Designing a minibinder for a siderophore-interacting protein from Polyangia

Target sequence: MSSVKGLLLDAVGRFALRDAKVVAVREVGPVMRAIELTGEKLRAVDWVPGDKIQILLPSKDVRTYTPTRWDSRAGTTEILAYHHGTSPGSAWSRATAVGDTVRFVGPQRSLRRASSSKHAILFGDETSFGVACALAGVDATTLHGVLEVTSRGEAEPVVTACGAHVDLVERRAADAHLDEVTQRLVALLAAHPGAELLMTGRAQSIQAVRARLRDSGVRPRDQSKPYWSVGKAGLD

Starting binder sequence: MTIKEKIEEIKANRTESFRSDKFTAIVDGEIYNLVFRYFKEEDLLLVVIYDEDDNFLDSLLLPLNGGIQ

Here is the predicted structure of the unmutated complex.
Amino acid sequence: MSSVKGLLLDAVGRFALRDAKVVAVREVGPVMRAIELTGEKLRAVDWVPGDKIQILLPSKDVRTYTPTRWDSRAGTTEILAYHHGTSPGSAWSRATAVGDTVRFVGPQRSLRRASSSKHAILFGDETSFGVACALAGVDATTLHGVLEVTSRGEAEPVVTACGAHVDLVERRAADAHLDEVTQRLVALLAAHPGAELLMTGRAQSIQAVRARLRDSGVRPRDQSKPYWSVGKAGLD
Amino acid sequence: MTIKEKIEEIKANRTESFRSDKFTAIVDGEIYNLVFRYFKEEDLLLVVIYDEDDNFLDSLLLPLNGGIQ
Repeated sequence: MSSVKGLLLDAVGRFALRDAKVVAVREVGPVMRAIELTGEKLRAVDWVPGDKIQILLPSKDVRTYTPTRWDSRAGTTEILAYHHGTSPGSAWSRATAVGDTVRFVGPQRSLRRASSSKHAILFGDETSFGVACALAGVDATTLHGVLEVTSRGEAEPVVTACGAHVDLVERRAADAHLDEVTQRLVALLAAHPGAELLMTGRAQSIQAVRARLRDSGVRPRDQSKPYWSVGKAGLD
Repeated sequence: MTIKEKIEEIKANRTESFRSDKFTAIVDGEIYNLVFRYFKEEDLLLVVIYDEDDNFLDSLLLPLNGGIQ
């Protein structure tokens, strides 16, 4: 998916983007930065919680973020950038400073809640905190979730900052933690009949959880938007 | 034909808005079906991405070197 998007962007060569300036950067625990953007082209924008943007990084890689909020009158928006290892997105997250220019396309329709009165269940990982925050902003009391993470201690500050009702499950070798993830999702689906399952994050995790849900006899309505995959360039 | 060659073909022949037939591409051993929509006035190309079985995967909006009517 992201390899397809990369080839498309290369073939276009040049394109018109929205320019924004970084006006604030805030650490949210040790692995997440909140980056606030401003610009005239952000004014009068119809952003709906869950809509995403695509940022063209200085590396020419494109990374997809779901803004946590968007103030169309002020022309400001915020993204959460997860950094781990040496990927281009992690490097950008660590290096971004106030005054930098960020170029992006969007907002683009992605995952959306049908209404605040319907329950939604989110599965994902650290790359899903943006969408978790955005969807919680609609109505946190009807948003539930389970996120797989490397460290609960490193991720819990982000949960607190978002006000999202998500459980954190630490990754284990050979994806052994996905049994617990699935058990928690089954419980949430049983507690909220008719809820949508919104699946994000690692493509392999999404496939494994879907298979486990099927083996448990559970077949919810679901949307899947993988954000990345092992062995492939970032998705989206 | 590669994705790059297909995009170059679109850019060279973008005289009116259109919606393309499916274009099949192989990327990293995987089969994808792409559908292109070109918007003449905005000089934008929407690329819709499907898997081998035509299940929707995602889409990408691409401005094509604006400034040409």

Nothing here was measured: every structure and outcome is a computer prediction.

Step 1. S59D/L61S changes the binder's fourth strand, where S59 only grazes target K5 and L61 makes faint contact with target V105 and Q108. The pair is predicted to be strongly advantageous and becomes the parent sequence. The binder shifts position, and D59 forms salt bridges with target K52 and K225, hydrogen bonds to Q108, and uses its backbone to bond with K52, Q54 and Q108. S61 also bonds to Q108 through its backbone. An acid between lysines plausibly anchors the strand, and the small serine may let it sit closer, but their effects cannot be separated.

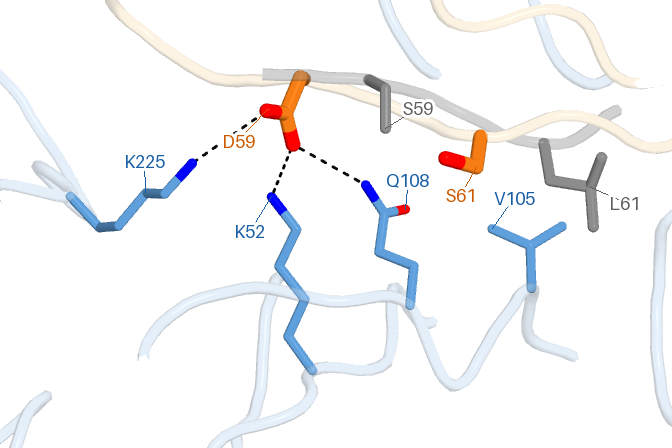
S59D/L61S with target K52, V105, Q108 and K225, showing old side chains in gray, new ones in orange and target residues in blue. Only one of the repeated predictions is pictured each time, with dashes for its possible hydrogen bonds; the text goes by what most predictions agree on, which may be fewer bonds.

Step 2. E30K reverses a charge on the binder's second strand, where the glutamate lightly brushes target G231 and K232. The swap is predicted to be severely damaging and is dropped. The binder no longer has a reliable placement on the target. A likely reason is that attraction to K232 turns into repulsion, since charges can interact even where side chains hardly meet.

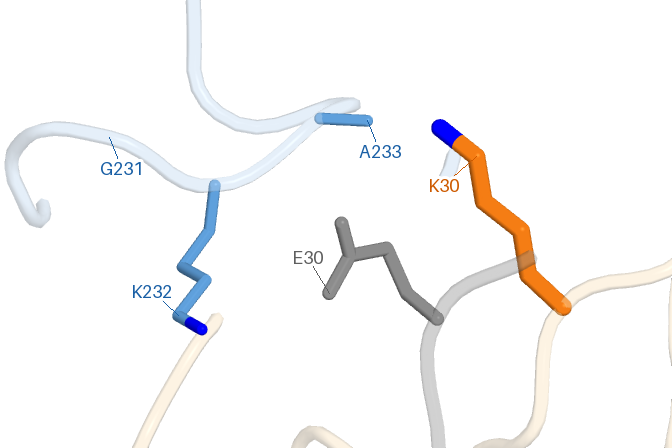
E30K beside target G231, K232 and A233.

Step 3. F56E replaces a binder loop phenylalanine that rests against target P226. This is predicted to be advantageous, and it joins the parent sequence. E56 keeps the P226 contact, while binder N55 reaches target Q207 and binder L62 reaches target L8. Binder D58 now lies against target K5, although its salt bridge to K52 and the backbone bond from D59 to K52 are lost. The acid may suit this spot because P226 sits next to the target's positively charged K225.

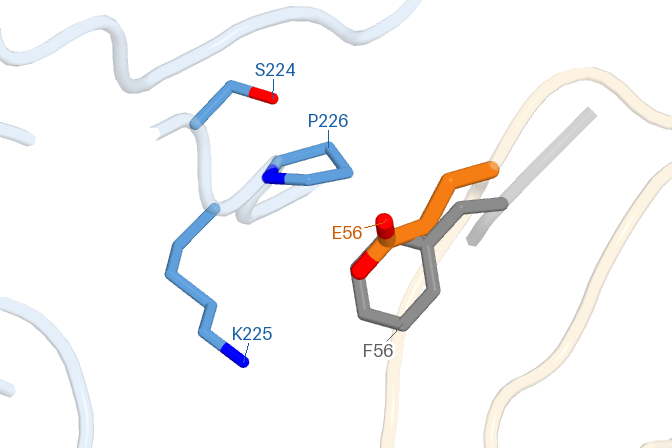
F56E with target S224, K225 and P226.

Step 4. V27Y enlarges a valine on the binder's first strand that nestles against target S2, S3, V4 and L7. The prediction is that this is highly damaging, so valine stays. The tyrosine extends to target M1 and G234 and hydrogen bonds to the backbone of S2, but binder I49 loses its hold on target V4. The ring may pry apart a snug fit around V4, at a cost the added contacts cannot repay.

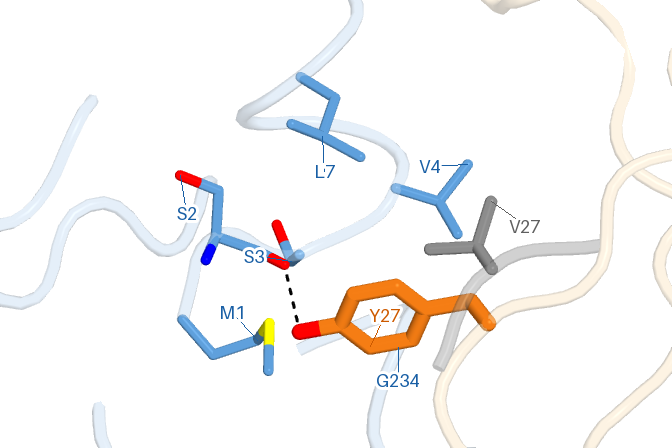
V27Y among target M1, S2, S3, V4, L7 and G234.

Step 5. L34I/L60Q alters two leucines in the binder's sheet: L34 touches target V4, and L60 lies against target K5, L8 and Q54. Together the swaps are predicted to be very damaging, and neither is kept. No dependable binding arrangement emerges. L60Q is the likelier cause, because it puts a polar amide against greasy L8, though a contribution from the differently branched I34 cannot be excluded.

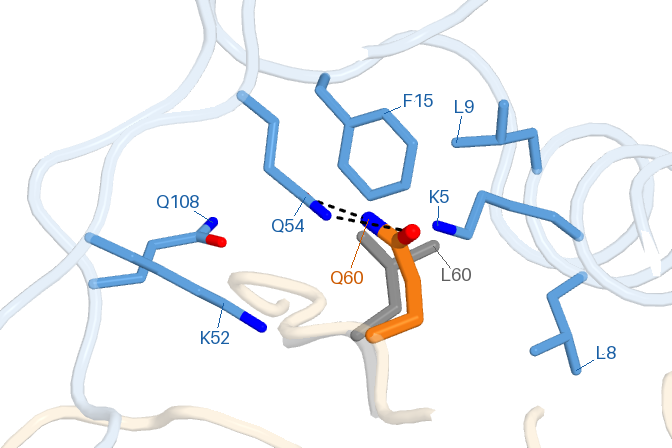
L60Q with target K5, L8, L9, K52, Q54 and Q108.

Step 6. L60K/N65F again replaces the leucine facing target K5, L8 and Q54, along with a binder loop asparagine that only skims target F15. This pair is predicted to be badly damaging, leaving the parent sequence unchanged. The model cannot place the binder with confidence. Lysine would bring a positive charge close to both K5 and the nonpolar L8, which could explain the result, but N65F is not tested separately.

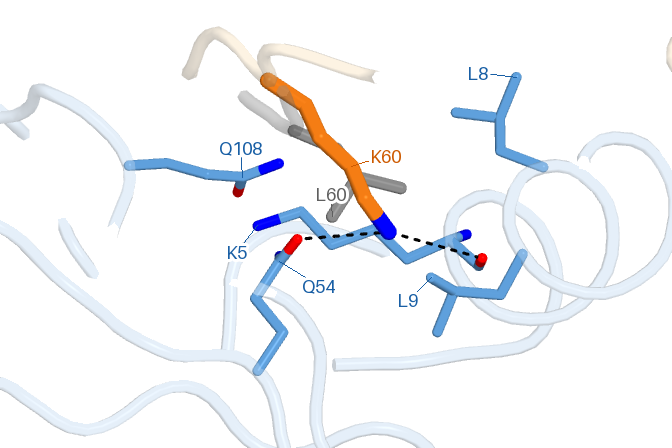
L60K facing target K5, L8, L9, Q54 and Q108.

Step 7. Q69W changes the binder's C-terminal residue, which has no lasting contact with the target. The swap is predicted to be tolerated, with no real gain, and is not carried forward. The tryptophan settles against target P107 and Q108. A chain end is often mobile, so pinning it down may cost about as much as the new contact provides.

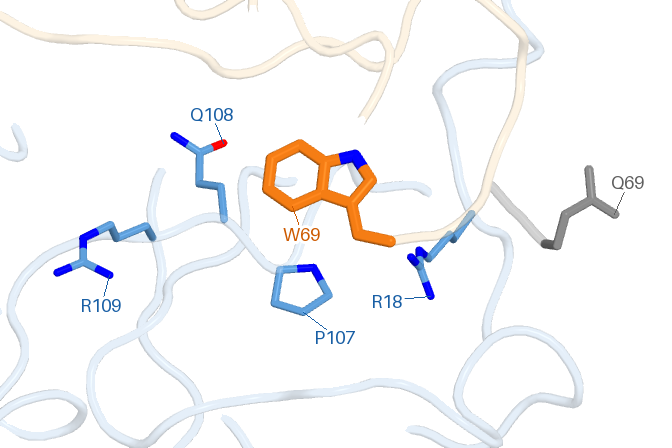
Q69W near target R18, P107, Q108 and R109, with the old binder overlaid on the new pose.

Step 8. I7W sits in the binder's first helix, where the isoleucine meets L8, A11 and V12 of a target helix. A strongly damaging effect is predicted, and isoleucine is retained. The tryptophan touches A11 and V12 and hydrogen bonds to the A11 backbone, but no longer reaches L8. Binder L62 also loses target L8, and binder L64 loses target V12. The large ring probably wedges the target helix away from the leucines that cradle it.

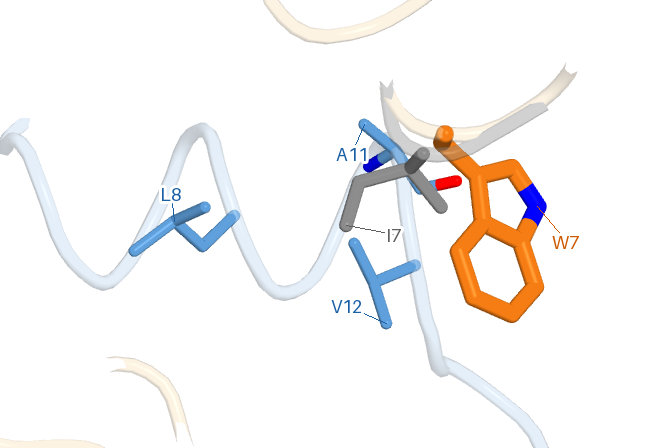
I7W against target L8, A11 and V12.

Step 9. L57Y/L60N replaces two leucines on the binder's fourth strand. L57 leans on target K232 and L235, while L60 contacts target K5, L8 and Q54. The combination is predicted to be severely damaging and is discarded. It leaves no trustworthy model of the complex. Asparagine is a poor substitute for leucine's nonpolar surface, in keeping with steps 5 and 6, and tyrosine may also crowd the space beside L235.

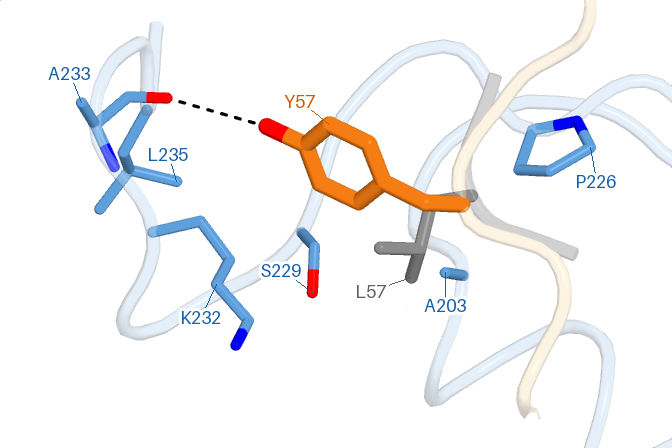
L57Y with target A203, P226, S229, K232, A233 and L235.

Step 10. D59N/I68E neutralizes the binder aspartate that pairs with target K52 and K225, and adds an acid to the binder's tail, where I68 has only glancing contact with target F15, L17, R18 and K41. The result is predicted to be highly damaging, so the parent sequence stands. N59 hydrogen bonds to K52 and keeps the backbone bond to Q54, but the salt bridges are gone. E68 finds no stable partner. Since asparagine has nearly the shape of aspartate, the missing charge is the leading explanation, though I68E may share the blame.

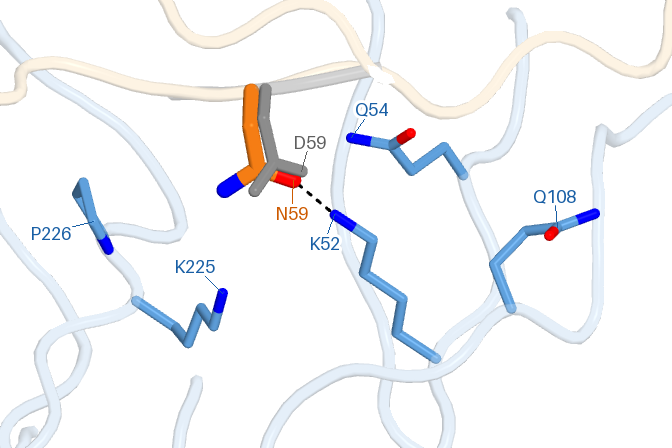
D59N with target K52, Q54, Q108, K225 and P226.

Step 11. Y32Q/L62V shrinks two residues of the binder's sheet. Y32 touches target V4 and K232 and hydrogen bonds to the A233 backbone, while L62 covers target L8, L9 and V12. These swaps are predicted to be very damaging and are set aside. Q32 retains only V4, and V62 touches V12 and V105 but misses L8 and L9. The salt bridge between binder E30 and target K232 also disappears. Either swap could be responsible, as each gives up part of its original footprint.

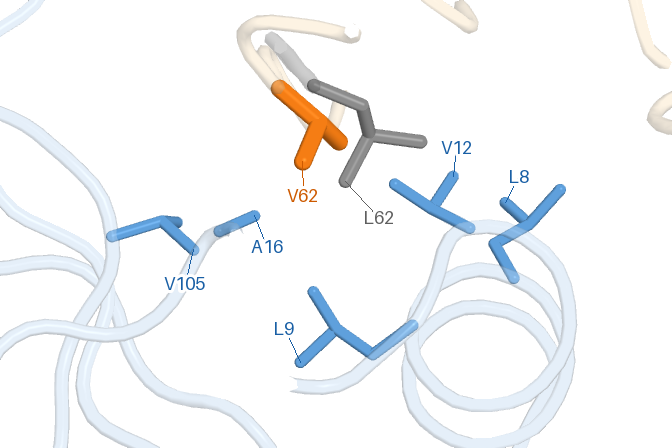
L62V with target L8, L9, V12, A16 and V105.

Step 12. N55Y changes a binder loop asparagine that touches target Q207. The swap is predicted to be advantageous and enters the parent sequence. Tyrosine keeps the same partner, perhaps offering it a broader surface. Elsewhere, binder I3 gains target V4, binder V27 gains target G234, and binder Y32 hydrogen bonds to the G234 backbone, while binder D58 leaves target L235. The benefit may come from this resettling, since the local contact alone does not explain it.

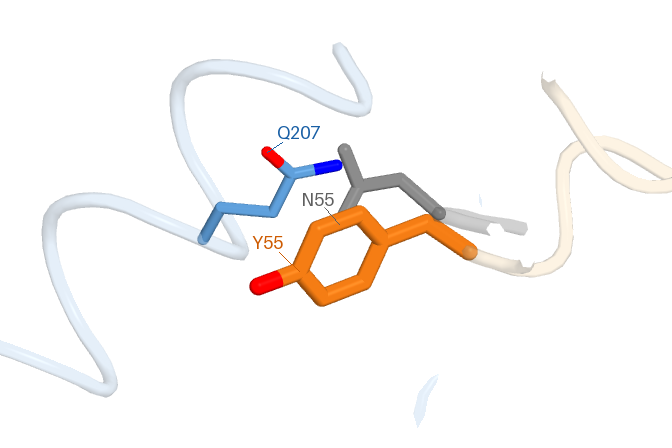
N55Y next to target Q207.

Step 13. L60H changes only the binder leucine that now lies against target K5, L8, L9 and Q54. On its own, this swap is predicted to be severely damaging, and leucine stays. The binder's position becomes uncertain. A flat, polar ring probably cannot match leucine's fit against L8 and L9. This isolated result strengthens the suspicion that losing L60 also hurt in steps 5, 6 and 9.

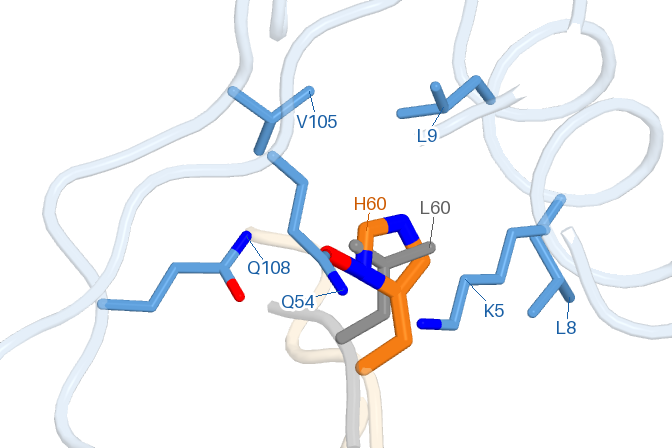
L60H among target K5, L8, L9, Q54, V105 and Q108.

Step 14. Q69Y returns to the binder's terminal glutamine, still without a steady partner on the target. Tyrosine is predicted to be tolerated, making essentially no difference, and the parent sequence keeps Q69. The ring rests on target R18, a different spot from the one tryptophan found. This suggests a loose tail that can pick up contacts without adding much.

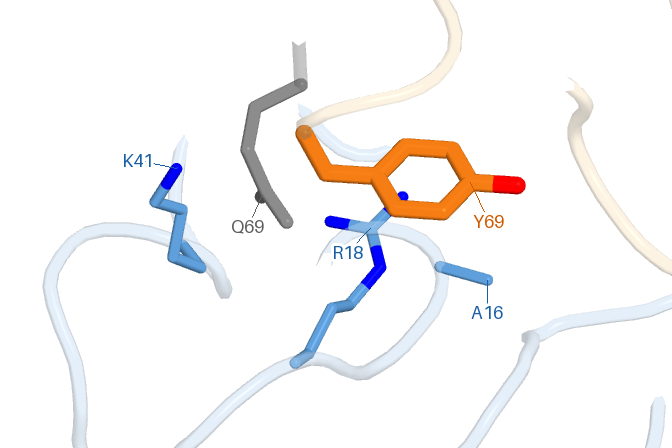
Q69Y near target A16, R18 and K41, with the old binder overlaid on the new pose.

Step 15. D59W replaces the binder aspartate that forms salt bridges with target K52 and K225 and hydrogen bonds with K52, Q54 and Q108. The change is predicted to be strongly damaging and is rejected. No convincing complex is modelled. Tryptophan removes the charge and pushes a bulky ring into a polar site, probably disturbing the backbone bonds too. Along with steps 1 and 10, this points to a preference for a small acid.

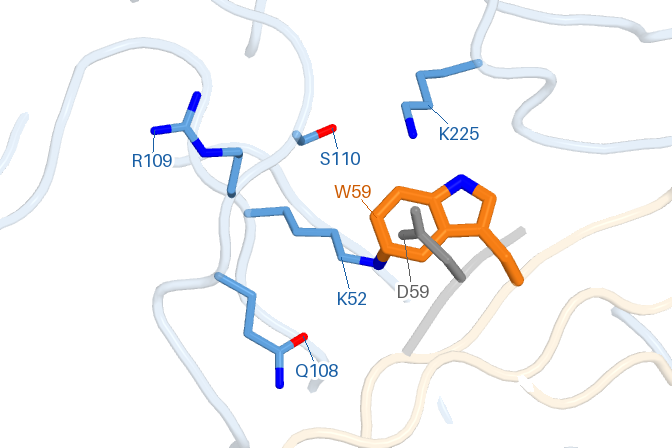
D59W with target K52, Q108, R109, S110 and K225.

Step 16. F36M/L57Q swaps a binder sheet phenylalanine that scarcely reaches target L8, plus the leucine resting on target K232 and L235. The prediction for the pair is a highly damaging one, so neither is adopted. M36 remains marginal, while Q57 trades its old partners for a hydrogen bond to target S229. Binder V27 and Y32 lose their links to target G234, and binder K11 loses its bond to the target A11 backbone. Giving up the nonpolar contact with L235 may loosen this side of the interface, although F36M could also unsettle the binder's fold.

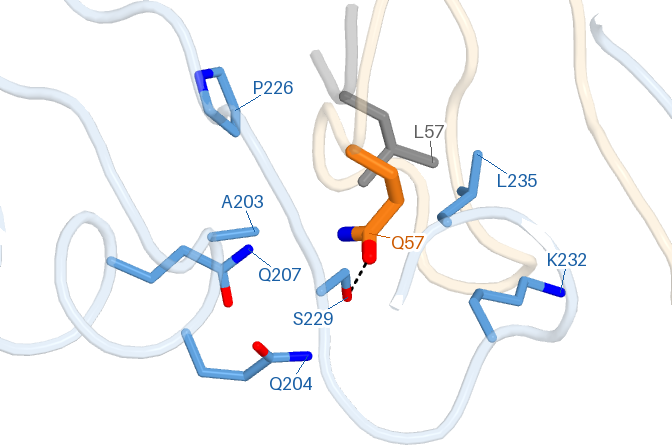
L57Q with target A203, Q207, P226, S229, K232 and L235.

Step 17. L34Q puts a polar residue on the binder's second strand, in place of the leucine touching target V4. It is predicted to be tolerated, with no clear change, and is not taken up. Q34 only brushes target V4 and L8, and binder I49 loses target K5. Other binder residues also surround V4, which may make this contact dispensable. That further implicates L60Q in step 5.

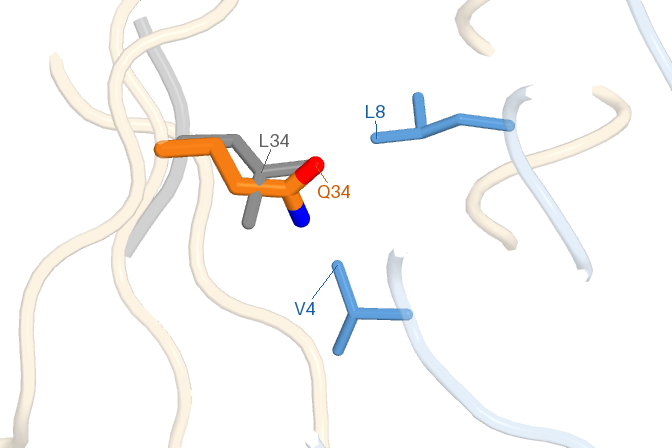
L34Q beside target V4 and L8.

The best design carries N55Y/F56E/S59D/L61S. It is predicted to be a large improvement on the start, with a confidently modelled interface.

Final binder sequence: MTIKEKIEEIKANRTESFRSDKFTAIVDGEIYNLVFRYFKEEDLLLVVIYDEDDYELDDLSLPLNGGIQ

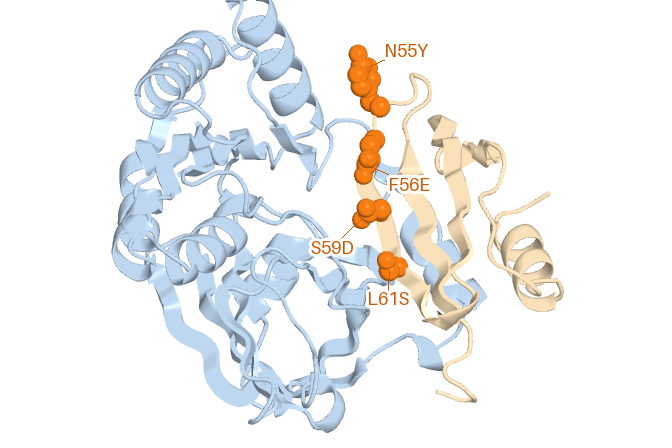
The whole final complex, with the target in pale blue, the binder in pale orange and side chains that differ from the start as orange spheres.

For this target, the predictions favor a close nonpolar fit around the helix bearing V4, L7, L8, L9, A11 and V12. Binder I3, I7, V27, V47, I49, L60, L62 and L64 provide it with aliphatic side chains. Leucine at 60 looks especially important, as every design with a polar or charged replacement fares much worse. Large aromatics at binder positions 7 and 27 are best avoided, even though they add hydrogen bonds.

Beside that helix, the predictions favor acids facing the target's lysines. In the final model, binder D59 pairs with K52 and K225, E56 with K225, D58 with K5 and K52, and E30 with K232. Position 59 appears to need a small acid, adopted here together with serine at 61 next to target Q108, and lysine at binder position 30 is strongly disfavored.

The predictions also favor binder Y55 against target Q207, and keeping binder Y32 and L57 against target K232 and L235, though the evidence for those two comes from paired swaps. Binder position 34 accepts glutamine, and aromatic rings at position 69 add contacts with no predicted benefit.